# Mutating a minibinder against a YokE-like PH domain-containing protein

The target was the YokE-like PH domain-containing protein from Lachnospiraceae.

Target sequence: MLTEEKLENLILKYDIPYNHNIALARRTTGREWVLPDTLENVKEFEKAEYFYVCFSEQGICIFPALENWNSGEPLVFGWKQITGFEVKKGWFTENDLRLSSGKVRLRLKLVKKMANNSWVRENMIFLDSVNYYRR

Starting binder: NKKKISEEEFNEQKKDYYNDNEKDLMKQMKKLEKEYKKSGKKGKAAKKEYENKADALKDKYVDIYIDGLEAMIAEYERLQ

Modelled complex:
Amino acid sequence: MLTEEKLENLILKYDIPYNHNIALARRTTGREWVLPDTLENVKEFEKAEYFYVCFSEQGICIFPALENWNSGEPLVFGWKQITGFEVKKGWFTENDLRLSSGKVRLRLKLVKKMANNSWVRENMIFLDSVNYYRR
Amino acid sequence: NKKKISEEEFNEQKKDYYNDNEKDLMKQMKKLEKEYKKSGKKGKAAKKEYENKADALKDKYVDIYIDGLEAMIAEYERLQ
């Protein structure tokens, strides 16, 4: 998994300052995603098991974690483009995220805590406290 | 355990550990629900207290699971 420092540097490239605003997410099995028709790196998203999800006042950026945990190019959604957003408290180690933007449909598991990666829990606590920047 | 094991065997041990902890949580959550229903308590305050206890129980079991998993990973890496 990328370090917290590397994740901070990643989102800085998109003019997003780090403030515990990156979640680790896992693909929801058995649920179909509907990706944008124009997505150039669709295979990276279809193959990825994990994602880095950045929240900000601007919206949501979803980066696929590649085989070596390095990031691929993200899907970017502004809050005005998002037609549905919900985080439900999950049963055990994960919460459920639903995201829709027009025809796009994504479902992810947000990881509450991960072994040897304390930033995951710290960031989930922060994101819950600010309601994922959703107004 | 002090034996060296394969990565595949270790992955199966991690899967079993996850499942065991999840099952234990399910049992404890079921007990808590039964106690709440048997209490006969109604209203917003009673429901909120139950929800808080449920959340605390979930948080407890996630912490137990993660702590144990960290110990399992450390032991596996030591033996490699």

All complexes were modeled, and the binding outcomes drawn from them were predictions rather than measurements.

## 1. Positions 19, 54, 62 and 73

The first variant changed the binder from N to K at position 19, A to K at 54, V to A at 62 and I to E at 73. V62 had rested against target F92 and K113, I73 had grazed target A115 and N116, and the other two had no lasting contact.

The set was predicted to weaken binding greatly, so the starting design remained the reference. No reliable complex emerged. Alanine may have left a gap at 62, but its effect could not be separated from the others.

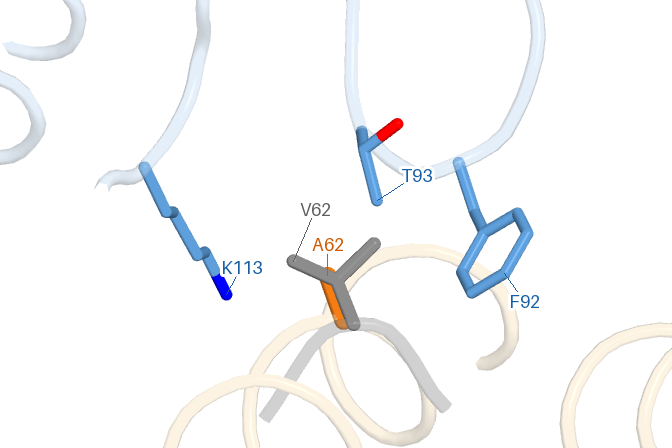
V to A at position 62, with the old side chain gray, the new one orange and target F92, T93 and K113 blue. The close-ups each come from a single predicted structure, whose polar contacts are dashed; the text follows the consensus of the predictions, so the two can differ.

## 2. Position 20

D to L at position 20 replaced an aspartate in the binder's first helix that had no persistent target contact. Predicted binding weakened sharply, and the mutation was dropped. The binder could no longer be placed with confidence, a result the contacts did not explain.

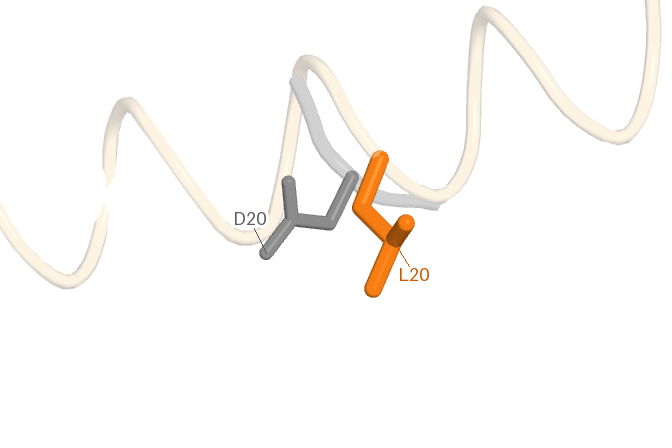
D to L at position 20, with no target residue near enough to draw.

## 3. Positions 29, 46, 62 and 79

This variant combined M to I at position 29, A to G at 46, V to L at 62 and L to N at 79. Binder M29 had touched target W91, and V62 target F92 and K113. A46 and L79 had no regular partner.

The combination was predicted to strengthen binding and became the reference. I29 still met W91, while G46 and N79 stayed out of contact. L62 kept K113 and traded F92 for target T93 and K112. Leucine's longer reach plausibly helped, although it was not tested alone.

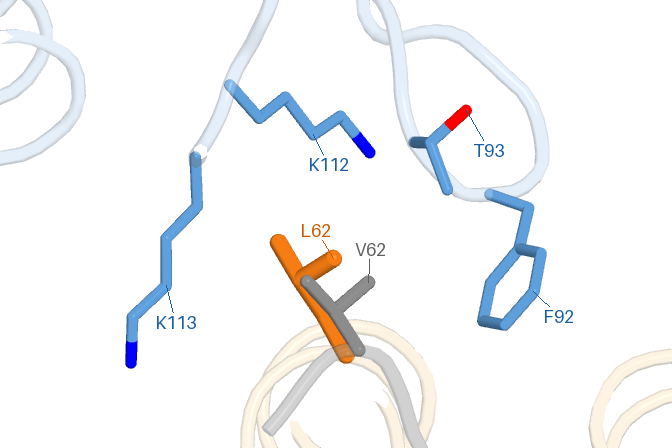
V to L at position 62, with target F92, T93, K112 and K113.

## 4. Position 66

I to V at position 66 trimmed a carbon from a second-helix residue that had lain against target K113 and M114. The mutation was predicted to strengthen binding and was carried forward.

V66 touched target K113 and A115, and on the binder's first helix N21 gained contact with target F92. The smaller, still hydrophobic side chain may have let both helices settle better against the target's loops.

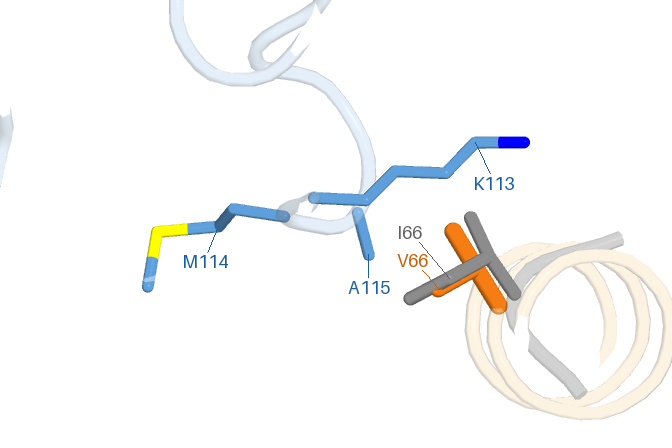
I to V at position 66, with target K113, M114 and A115.

## 5. Position 63

D to K at position 63 reversed the charge of a second-helix residue that had formed a salt bridge with target K113. A large weakening of binding was predicted, and the reference was kept.

The binder adopted a different pose, in which K63 had no steady partner. Repulsion between the two lysines probably disfavored the earlier arrangement.

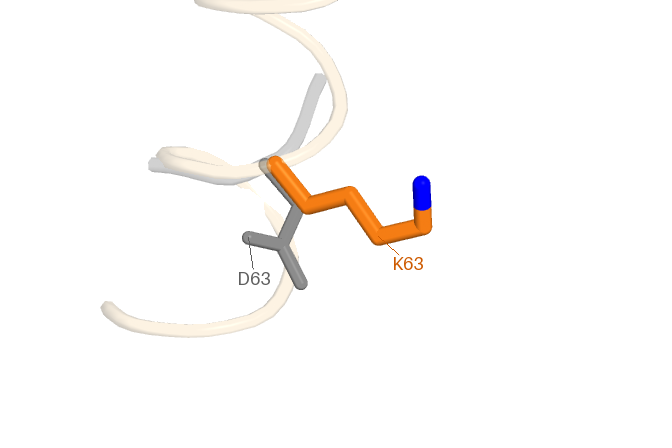
D to K at position 63, with the old binder laid onto the new pose and no target residue near enough to draw.

## 6. Position 29

I to M at position 29 restored the starting residue where the binder's isoleucine had contacted target W91. Predicted binding was essentially unchanged, so I29 stayed.

Methionine also lay against W91, and either hydrophobic side chain seemed adequate. This suggested that the gain in variant 3 had come from among its other mutations.

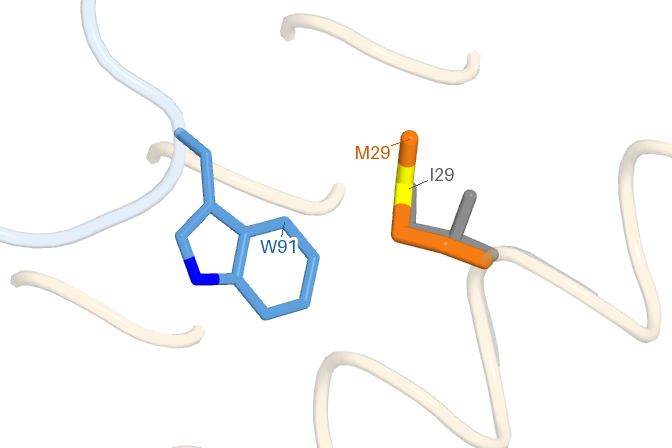
I to M at position 29, beside target W91.

## 7. Positions 22, 55, 61 and 66

The mutations were E to V at position 22, D to N at 55, Y to R at 61 and V to Y at 66. Binder E22 had hydrogen-bonded to target W91 and leaned on W91 and F92, while D55 had paired with target K89. Y61 had only brushed F92, and V66 had met target K113 and A115.

Together they were predicted to weaken binding severely and were discarded. No dependable pose was found. Lost polar pairings or crowding by tyrosine at 66 could have contributed.

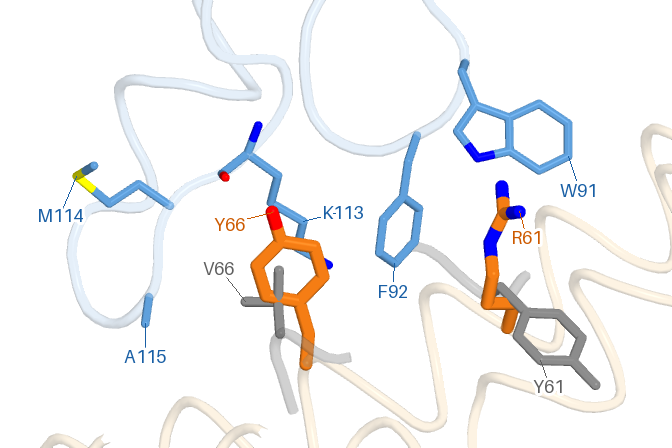
V to Y at position 66 and Y to R at 61, laid onto the reference pose with target W91, F92, K113, M114 and A115.

## 8. Position 62

L to H at position 62 put a polar ring where the binder's leucine had nestled against target T93, K112 and K113. Binding was predicted to become much weaker, and leucine was retained.

The modeled complex was too uncertain to assign contacts. Threonine's methyl group and the lysines' carbon chains offered a nonpolar surface, which likely suited leucine better than a flat imidazole needing hydrogen-bond partners.

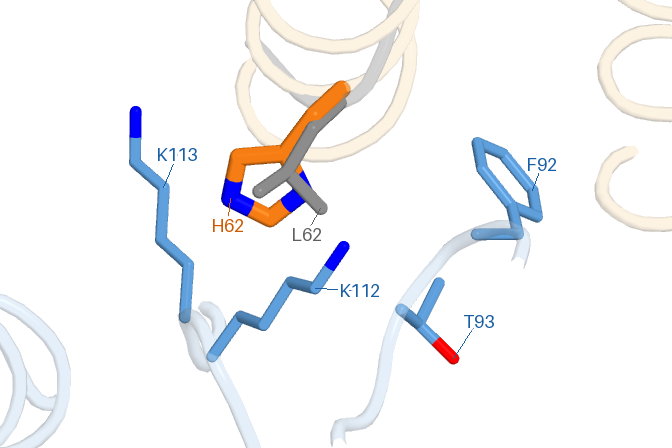
L to H at position 62, laid onto the reference pose with target F92, T93, K112 and K113.

## 9. Positions 22, 62, 63 and 70

This variant carried E to K at position 22, L to I at 62, D to E at 63 and E to F at 70. On the target, binder E22 had engaged W91 and F92, L62 had covered T93, K112 and K113, and D63 had bridged to K113. Binder E70 had touched target A115 and hydrogen-bonded to the N116 backbone.

Predicted binding fell far below that of the reference, which stood. There was no credible pose. Neither lysine nor phenylalanine could accept hydrogen bonds as the glutamates could, one possible cause among several.

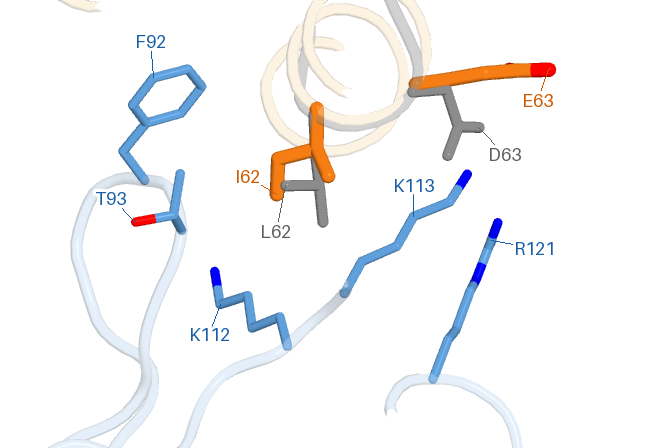
L to I at position 62 and D to E at 63, laid onto the reference pose with target F92, T93, K112, K113 and R121.

## 10. Position 63

D to E at position 63, now alone, lengthened the binder's salt-bridge partner for target K113. It was predicted to weaken binding and was not kept.

E63 preserved the salt bridge and also packed against K113, so a matching charge was not sufficient. The extra methylene may have forced a less comfortable geometry.

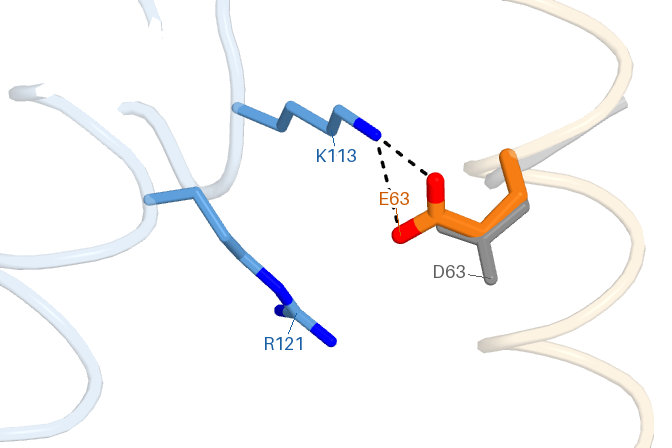
D to E at position 63, with target K113 and R121.

## 11. Position 26

M to Q at position 26 replaced a first-helix methionine that had rested on target W91. Little change in binding was predicted, and M26 remained.

Glutamine touched the same tryptophan. Its similar length apparently preserved the contact despite the polar tip.

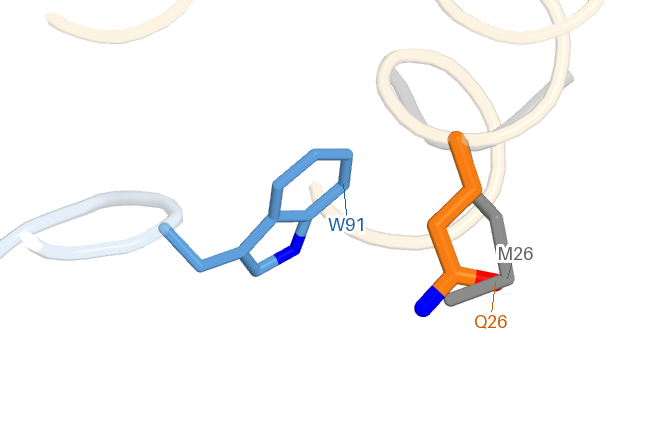
M to Q at position 26, beside target W91.

## 12. Position 63

D to N at position 63 neutralized the binder aspartate that had paired with target K113. Predicted binding held about level, leaving D63 in the reference.

N63 hydrogen-bonded to K113, and binder D59 gained a salt bridge to target R121, which may have compensated. Alongside the lysine and glutamate variants, this suggested that a short hydrogen-bond acceptor mattered more here than negative charge.

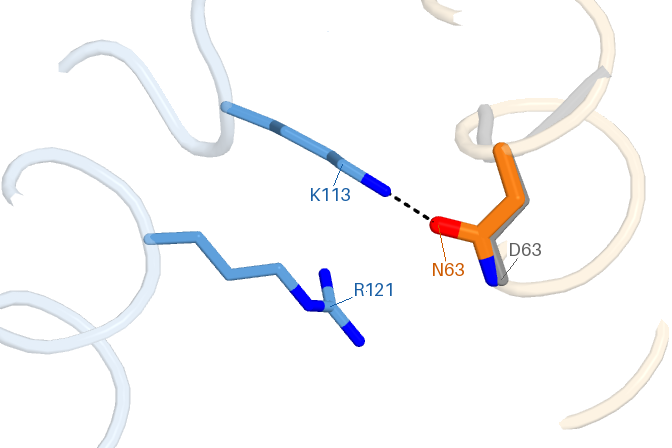
D to N at position 63, with target K113 and R121.

## 13. Position 55

D to W at position 55 replaced a second-helix aspartate that had formed a salt bridge with K89 on a target strand. The mutation was predicted to weaken binding greatly and was set aside.

No trustworthy placement resulted. Tryptophan could not supply the salt bridge and may have been too bulky, but the variant did not distinguish these causes.

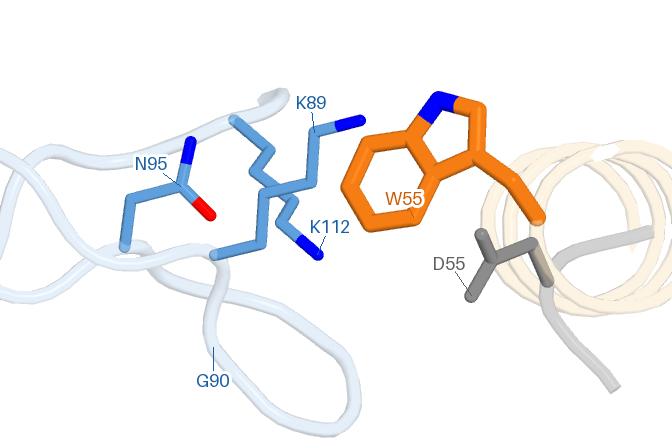
D to W at position 55, with target K89, G90, N95 and K112.

## 14. Position 21

N to I at position 21 changed a first-helix asparagine that had touched target F92. This was predicted to strengthen binding, and the variant became the reference.

I21 also met F92, probably giving the phenyl ring a better nonpolar partner than the amide had. Binder D55 gained packing against target K89, and binder K58 against F92. Meanwhile, binder Y18, I29 and L69 lost contact with target T93, W91 and A115, respectively.

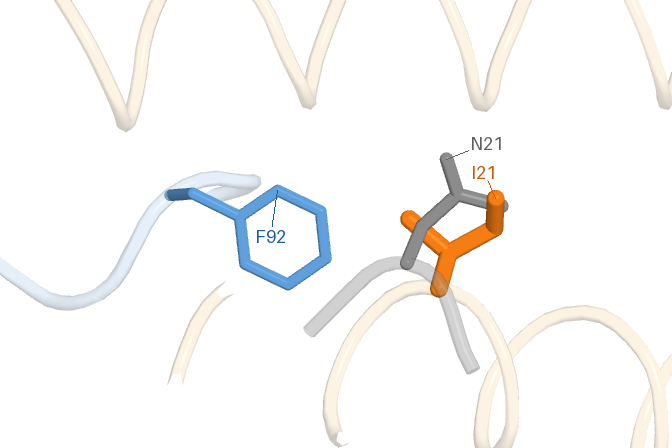
N to I at position 21, beside target F92.

## 15. Positions 18, 22, 62 and 65

The binder received Y to L at position 18, E to S at 22, L to Y at 62 and Y to E at 65. Y18, E22 and Y65 had all bordered target F92, with E22 also bonding to target W91 and Y65 reaching target T93. L62 had contacted target T93, K112 and K113.

Much weaker binding was predicted, and the reference stayed. The pose was unresolved. The mutations may jointly have stripped the packing around F92 and crowded position 62.

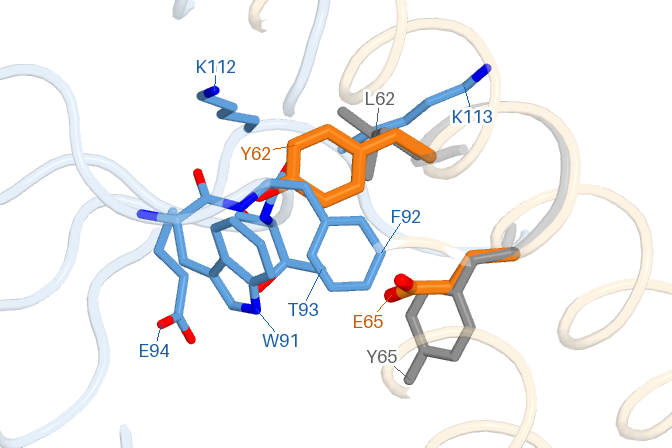
L to Y at position 62 and Y to E at 65, laid onto the reference pose with target W91, F92, T93, E94, K112 and K113.

## 16. Position 52

N to D at position 52 added a negative charge at a second-helix site with no sustained target contact. Binding was predicted to stay about the same, so N52 was kept.

D52 likewise found no partner, which probably accounted for the indifference. Binder D55 lost its packing against target K89 but retained the salt bridge.

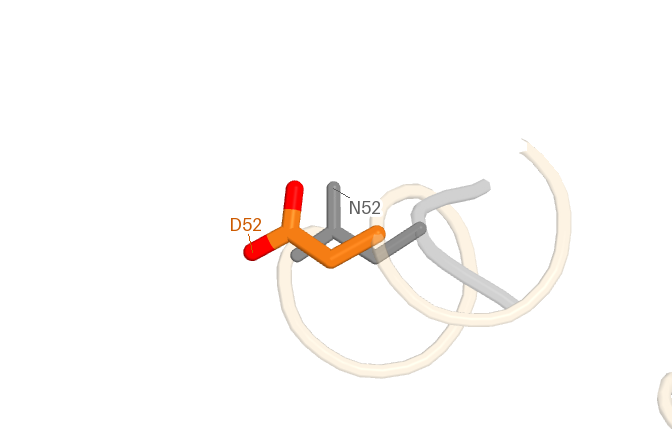
N to D at position 52, with no target residue near enough to draw.

## 17. Positions 18, 22, 65 and 70

This variant joined Y to E at position 18, E to Y at 22, Y to R at 65 and E to A at 70. Binder Y18, E22 and Y65 had together covered target W91, F92 and T93, while E70 had held target A115 and the N116 backbone.

The set was predicted to weaken binding sharply and was not adopted. Modeling gave no convincing complex. Charged replacements beside F92 and lost hydrogen bonds were plausible causes, though none was isolated.

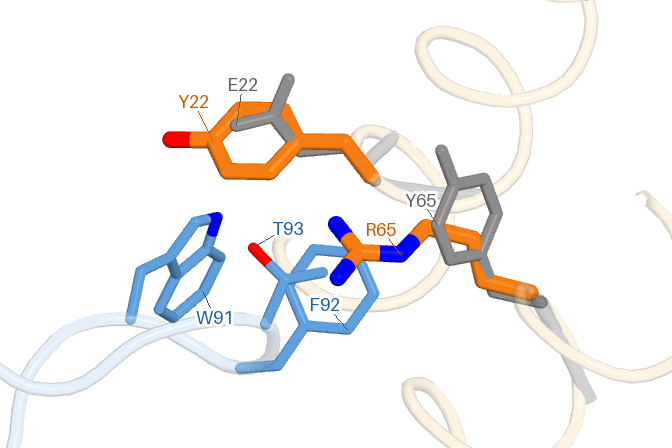
Y to R at position 65 and E to Y at 22, laid onto the reference pose with target W91, F92 and T93.

## The resulting design

The best design came from variant 14 and was predicted to bind far more strongly than the start. It carried N to I at position 21, M to I at 29, A to G at 46, V to L at 62, I to V at 66 and L to N at 79, and its interface was modeled with confidence.

Final binder: NKKKISEEEFNEQKKDYYNDIEKDLMKQIKKLEKEYKKSGKKGKAGKKEYENKADALKDKYLDIYVDGLEAMIAEYERNQ

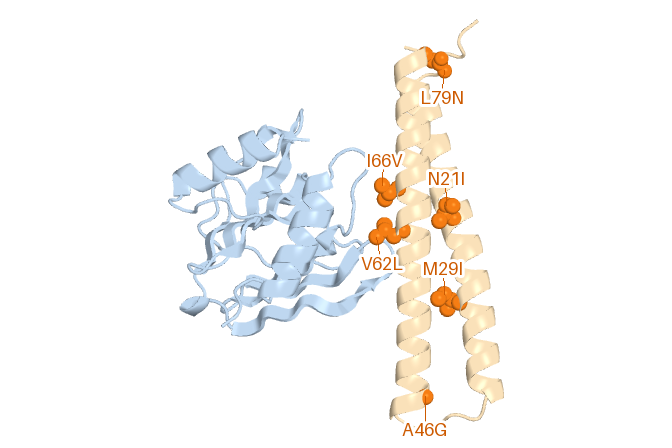
The final complex, with the target pale blue, the binder pale orange and side chains that differ from the start as orange spheres.

The predictions favored a largely nonpolar cradle for target W91 and F92, formed by binder Y18, I21, L25, M26 and Y65 together with K58 and the hydrogen-bonding E22. Isoleucine outperformed asparagine at 21, while 26 tolerated glutamine and 29 methionine. Against the target loop from K112 to N116, they favored aliphatic side chains of moderate size: leucine at 62 and valine at 66.

Polar contacts completed the interface. Binder D55 paired with target K89, D63 with target K113 and R121, and E70 with the target N116 backbone. Position 63 did best with a short acceptor, aspartate or asparagine.

The predictions disfavored lysine or glutamate at 63, histidine at 62, tryptophan at 55 and, for unexplained reasons, leucine at 20. Keeping binder Y18, E22, Y65 and E70 also looked prudent, although these were only ever mutated in groups.